# Minibinder side chains at the surface of CPR_1686

The target was the UPF0122 protein CPR_1686 from Clostridium perfringens. Its binding site was a mostly helical surface, where a small hydrophobic patch lay among many acidic side chains. All structures here were computed, and each verdict on binding is a prediction from the modelled interface, with nothing measured.

Target sequence: MENRFEISMLIDYYGTLLTEKQFNVMTLYYNEDLSLAEIAEINKTSRQAIYDLIKRCSKQLHSYDEKLKLSKKVDKRYRIKEELMAELNKNSNLDEDIKKYIDEKLEEIINA

Starting minibinder, 87 residues: SKPLTPAEAKLAKELRERMKEIFAAIEKVIQKIKEAGNEGKEKIFRKLLSRLKDRLERNKDNPKKLLRQEANAKLLLVFVQNALAAQ

The binder engaged the site through helices 2 and 3. Its Ile44, Leu48, Leu76 and Phe79 covered target Phe5 and Met9, while its lysines and arginines paired with acids including target Asp12, Glu32 and Glu38. Each candidate was built on and compared with the template, meaning the best design up to that point. All mutations were in the binder.

## Charged contacts and the hydrophobic patch

R58F was predicted to strengthen binding and became the template. Arg58, on binder helix 2, had formed a salt bridge with target Glu32, whereas the phenylalanine found no lasting partner. Binder Arg55 also lost its hydrogen bond to the backbone of target Asn31 and its packing against target Asp33. The contacts therefore did not explain the gain.

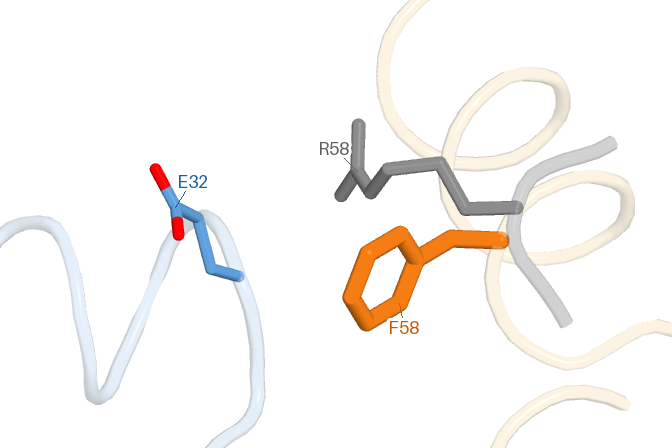
R58F beside target Glu32, with the old side chain in gray, the new one in orange and the target in blue. These views use one predicted model apiece and draw its polar contacts as dashes; some don't hold up in repeat predictions, and the text doesn't count them.

K43N+F79V ranked far lower and was dropped. In the template, binder Lys43 lay against target Tyr78 and paired with target Glu107, while binder Phe79 covered target Asn3, Phe5 and Met9. The candidate could not be placed reliably on the target. Asparagine lacks lysine's charge and valine lacks the reach of a ring, so either mutation could have been responsible.

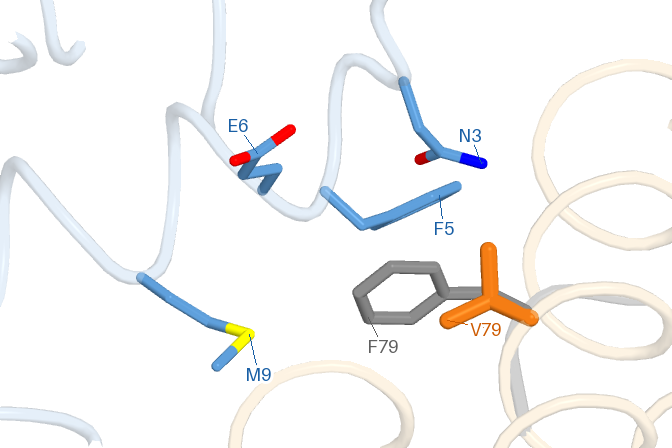
F79V laid onto the template's pose, with target Asn3, Phe5, Glu6 and Met9.

E39F left predicted binding about the same, and the template kept its glutamate. On helix 2, Glu39 had formed a salt bridge with target Lys81 but also sat near the like charges of target Glu82, Asp103 and Glu107. Phenylalanine preserved the packing on target Tyr78 and Glu82, though binder Lys43 stopped packing against target Glu107. Losing attraction and repulsion together may have evened out.

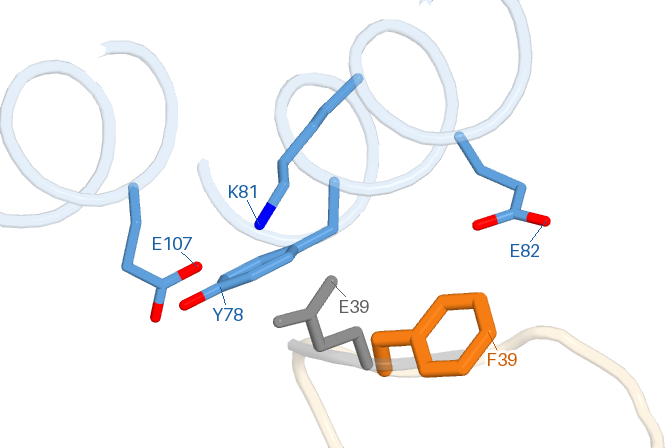
E39F among target Tyr78, Lys81, Glu82 and Glu107.

With L76Y, predicted binding was much weaker, so leucine stayed. Both residues reached target Phe5 from helix 3, but with tyrosine present, binder Leu48 came away from that ring. Farther off, binder Lys41 lost its salt bridge to target Asp75, and binder Lys43 its packing on target Glu107. A hydroxyl is costly to bury without a partner, and the longer side chain may also have shifted the fit.

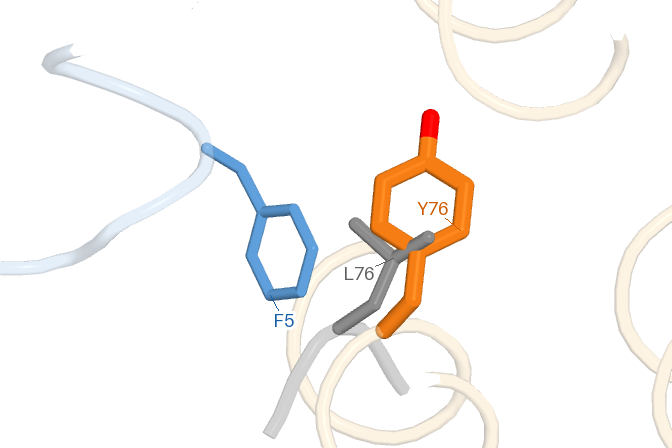
L76Y next to target Phe5.

R51H ranked far worse and was set aside. Arg51, on helix 2, had made a salt bridge with target Asp12 and rested against target Asn31. The histidine variant gave no dependable model of the complex. Histidine is shorter and mostly uncharged at neutral pH, so it probably could not maintain the pairing with the aspartate.

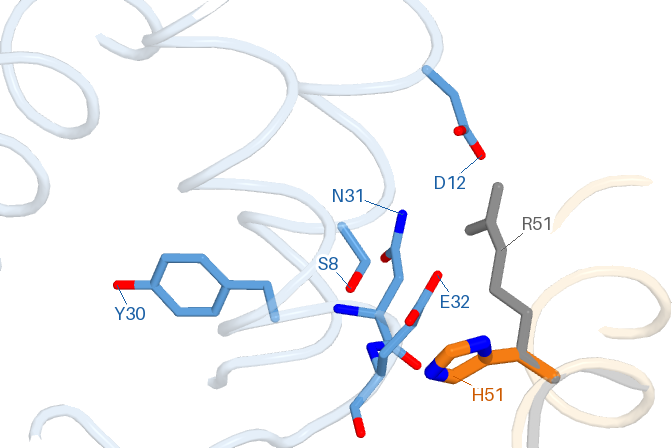
R51H superimposed on the template's pose, near target Ser8, Asp12, Tyr30, Asn31 and Glu32.

L48Q+Q69M ranked level with the template and was not kept. Binder Leu48 had touched target Phe5 and Met9, while glutamine held on to Phe5 and hydrogen-bonded to its backbone. On helix 3, methionine only grazed target Asp33, giving up the hydrogen bond made by Gln69. Binder Arg51 gained a hydrogen bond to target Ser8, binder Arg68 traded packing on target Asp33 for a salt bridge with target Glu38, and binder Leu52 left target Phe5. These gains and losses plausibly balanced.

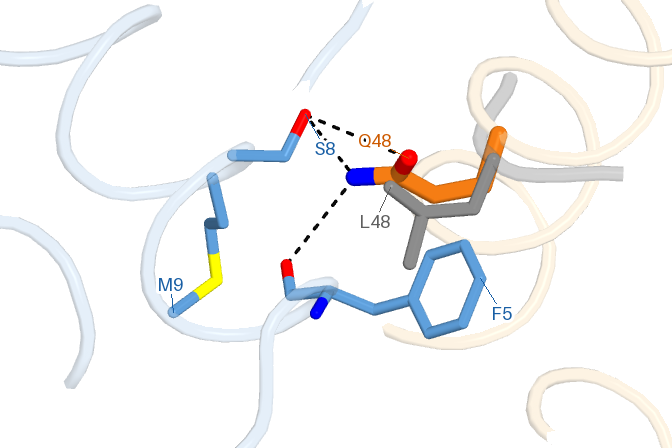
L48Q with target Phe5, Ser8 and Met9.

## Around target Glu38, Phe5 and Asp12

F58R+K65R ranked higher and became the template. The restored Arg58 paired with target Glu32 again, and binder Arg55 recovered its hydrogen bond to the backbone of target Asn31. On helix 3, Arg65 kept lysine's salt bridge to target Glu38 and added packing on target Leu34. Some contacts lapsed, including that of binder Leu52 with target Phe5.

This candidate differed from the start only by K65R, so its advantage over the start belonged to that mutation. Arginine's longer reach and flat guanidinium group may have let it serve the acid and the leucine at once. Whether restoring Arg58 helped was not tested separately.

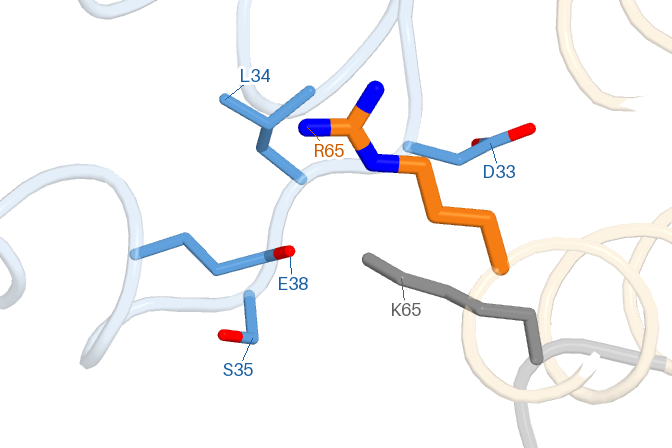
K65R alongside target Asp33, Leu34, Ser35 and Glu38.

Predicted binding was stronger with L52M, which was carried forward. Leu52, on helix 2, had no consistent target contact in this template, whereas methionine reached target Phe5. Its longer, unbranched side chain probably closed a small gap, and its polarizable sulfur is a good match for an aromatic ring.

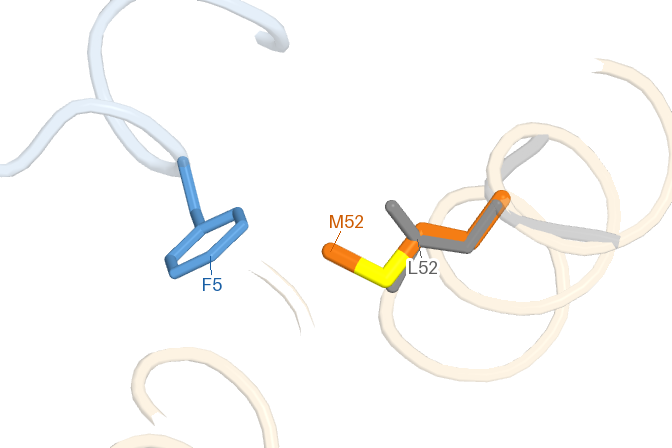
L52M and target Phe5.

R51K was predicted to weaken binding, so arginine remained. Lysine made the same salt bridge to target Asp12 and the same hydrogen bond to target Ser8, leaving no change in contacts to account for the drop. Arginine can donate hydrogen bonds over a broader front, which may have suited this spot better than either lysine or histidine.

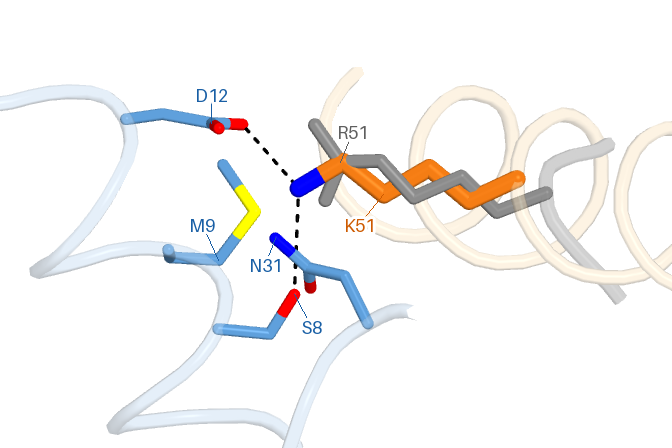
R51K near target Ser8, Met9, Asp12 and Asn31.

L76M made no appreciable difference to the ranking and was not adopted. Methionine lay against target Phe5 as leucine had, although binder Leu48 lost touch with that ring. A flexible hydrophobic residue of similar size appeared to be an even trade. The same Leu48 contact had vanished with L76Y, so that loss alone was unlikely to explain the tyrosine result.

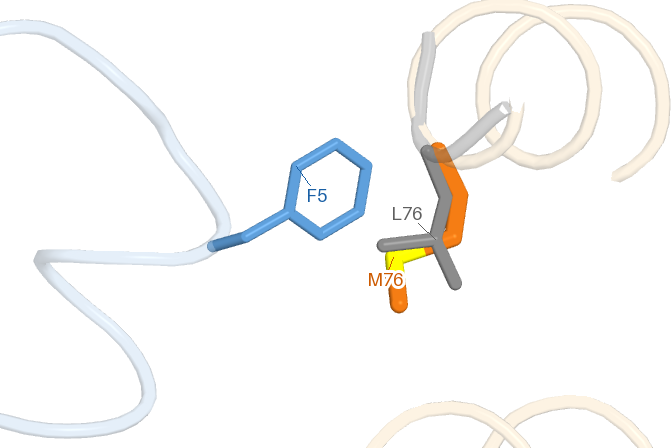
L76M beside target Phe5.

G37Q+R65E ranked much lower and was discarded. Binder Gly37, in a loop, had only brushed target Glu82, while Arg65 had engaged target Leu34 and Glu38. No trustworthy bound arrangement emerged for the candidate. Putting a negative charge opposite target Glu38 was a likely cause, but replacing a loop glycine can also strain the backbone, and the two effects were not separated.

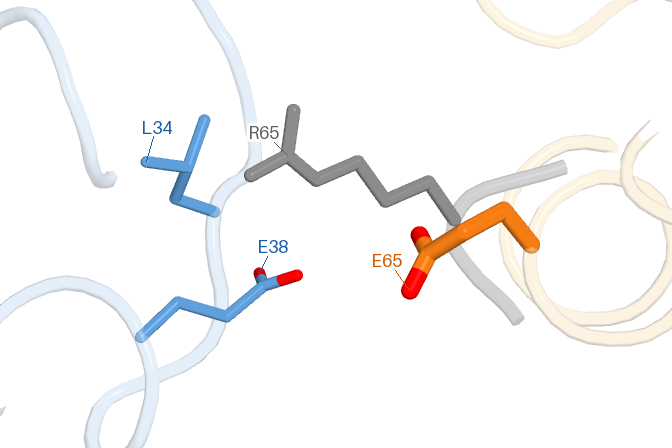
R65E overlaid on the template's pose, with target Leu34 and Glu38.

With L48F, predicted binding was essentially unchanged, and leucine was retained. The new ring on helix 2 contacted target Phe5 but gave up leucine's contact with target Met9, and binder Arg51 lost its hydrogen bond to target Ser8. Together with the earlier glutamine candidate, this suggested a tolerant position where extra bulk bought little.

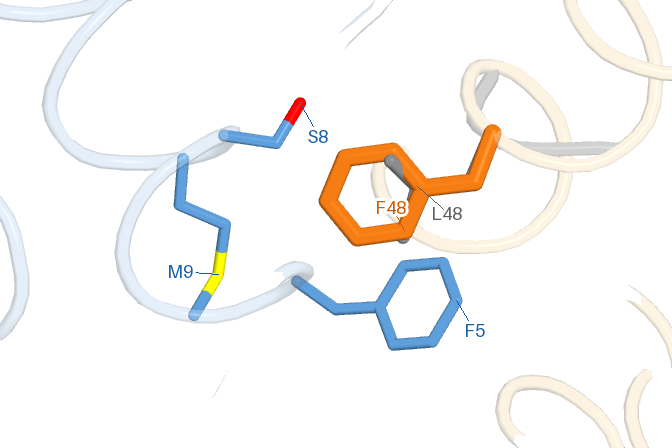
L48F near target Phe5, Ser8 and Met9.

K47R ranked about the same, leaving the template as it was. Either side chain formed a salt bridge from helix 2 to target Asp12, although with arginine, binder Leu48 no longer rested on target Met9. Position 47 seemed to accept either positive residue, whereas position 51, facing the same aspartate, had favored arginine.

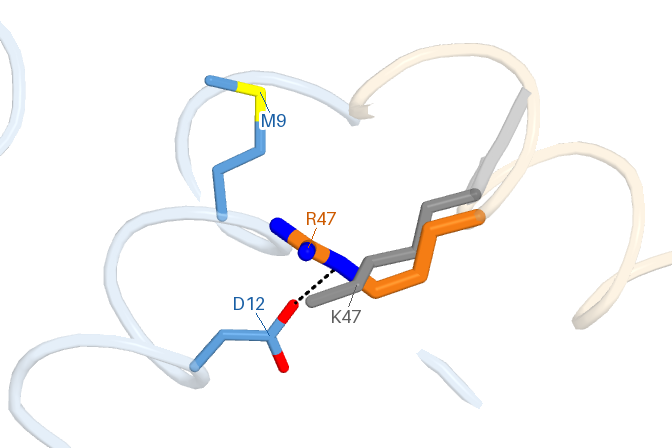
K47R with target Met9 and Asp12.

## Binder helix 3 and the target's N-terminal region

L76F+F79Y was predicted to strengthen binding, and both mutations entered the template. Binder Phe76 took over leucine's contact with target Phe5, placing ring against ring. Binder Phe79 had been touching target Asn3 and Phe5, and tyrosine extended this packing to target Glu6 and Met9 while hydrogen-bonding to Glu6. Binder Arg51 gained a hydrogen bond to target Asn31, and binder Leu48 left target Phe5.

Neither mutation was tried alone, so the credit could not be divided. Still, tyrosine found a polar partner at position 79 and had found none at 76, which may explain why it was accommodated here.

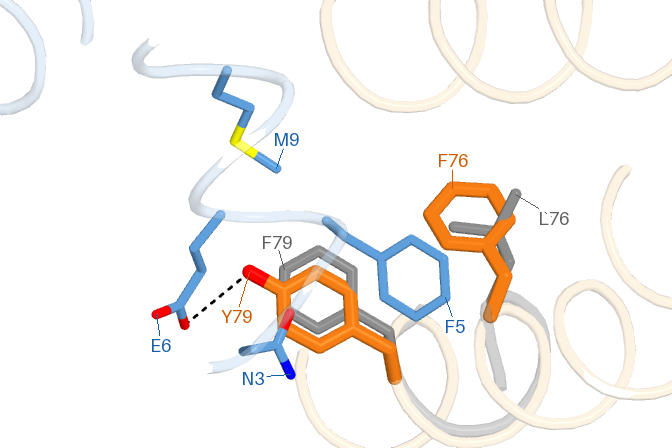
L76F+F79Y facing target Asn3, Phe5, Glu6 and Met9.

Predicted binding was far weaker with I44L+N72W, which was not carried forward. Leucine at binder position 44 packed on target Met9, as isoleucine had. Binder Asn72 had rested on target Arg4 and hydrogen-bonded to target Asp33, and tryptophan touched both without that bond. Binder Arg51 also lost hold of target Asn31, and binder Tyr79 of target Met9. A bulky indole in a small polar site may have disturbed the interface, though the altered branching at position 44 could have contributed.

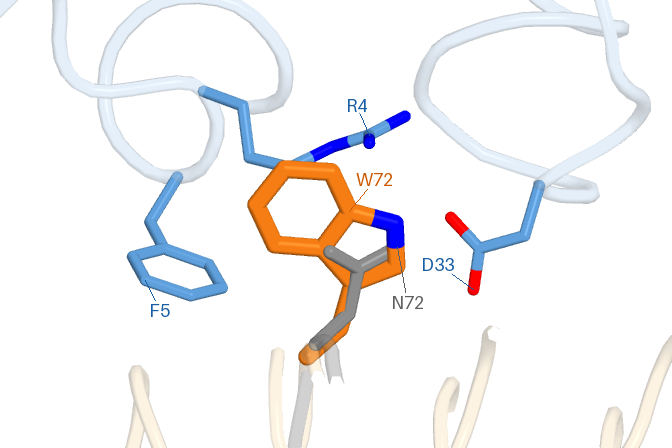
N72W beside target Arg4, Phe5 and Asp33.

F76H+Y79V ranked far worse, and the template stood. The pair replaced the binder rings that had covered target Phe5 and, through Tyr79, target Asn3, Glu6 and Met9. The candidate's placement was too uncertain to assign new contacts. Histidine is more polar than phenylalanine, and valine offers neither tyrosine's reach nor its hydroxyl, so the patch was probably left poorly covered. Both candidates with Val79 fell sharply, but each carried a second mutation.

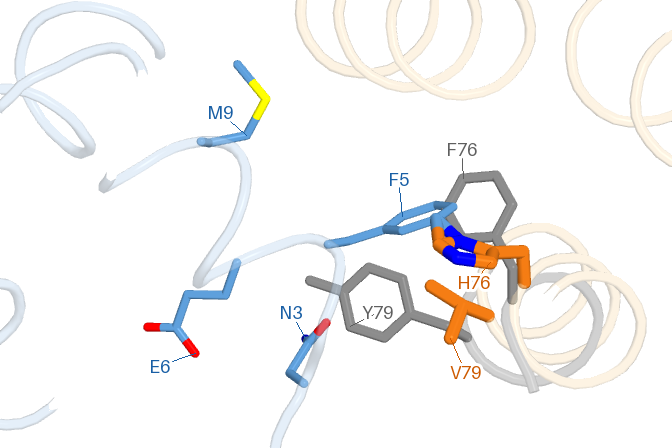
F76H+Y79V placed on the template's pose, with target Asn3, Phe5, Glu6 and Met9.

## The interface as a whole

The best design carried L52M+K65R+L76F+F79Y relative to the start. It ranked far higher than the starting design, and its interface was modelled with confidence.

Final sequence: SKPLTPAEAKLAKELRERMKEIFAAIEKVIQKIKEAGNEGKEKIFRKLLSRMKDRLERNKDNPKRLLRQEANAKLFLVYVQNALAAQ

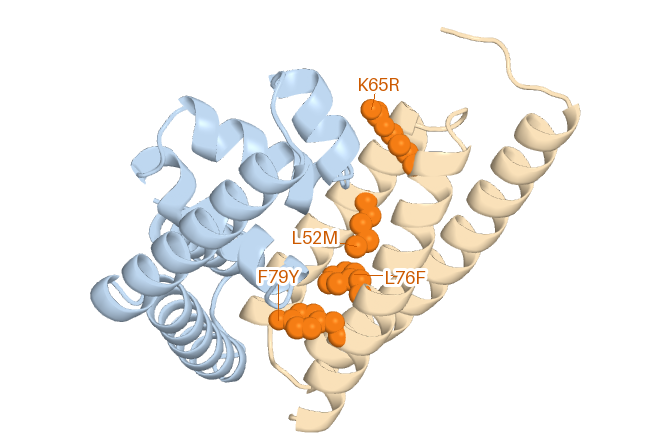
The final complex, with the target in pale blue, the binder in pale orange and the side chains that differ from the start as orange spheres.

The predictions favored a binder that covered target Phe5 and Met9 with hydrophobic side chains. In the best design these were Ile44, Leu48, Met52, Leu75, Phe76 and Tyr79, the last also hydrogen-bonding to target Glu6. Position 52 benefited from methionine, position 76 accepted leucine, methionine or phenylalanine, and position 79 was aromatic in every template.

Around that patch, the predictions favored positive charges facing the target's acids, particularly Arg51 at target Asp12 and Arg65 at target Glu38. Binder positions 39, 47 and 48 were more forgiving, and the salt bridge from position 58 was dispensable.

The clearest things to avoid were tyrosine at 76 and histidine or, less severely, lysine at 51. Evidence from paired mutations also argued, less directly, against an acid at 65, a bulky ring at 72, a small residue at 79 and removing the charge at 43.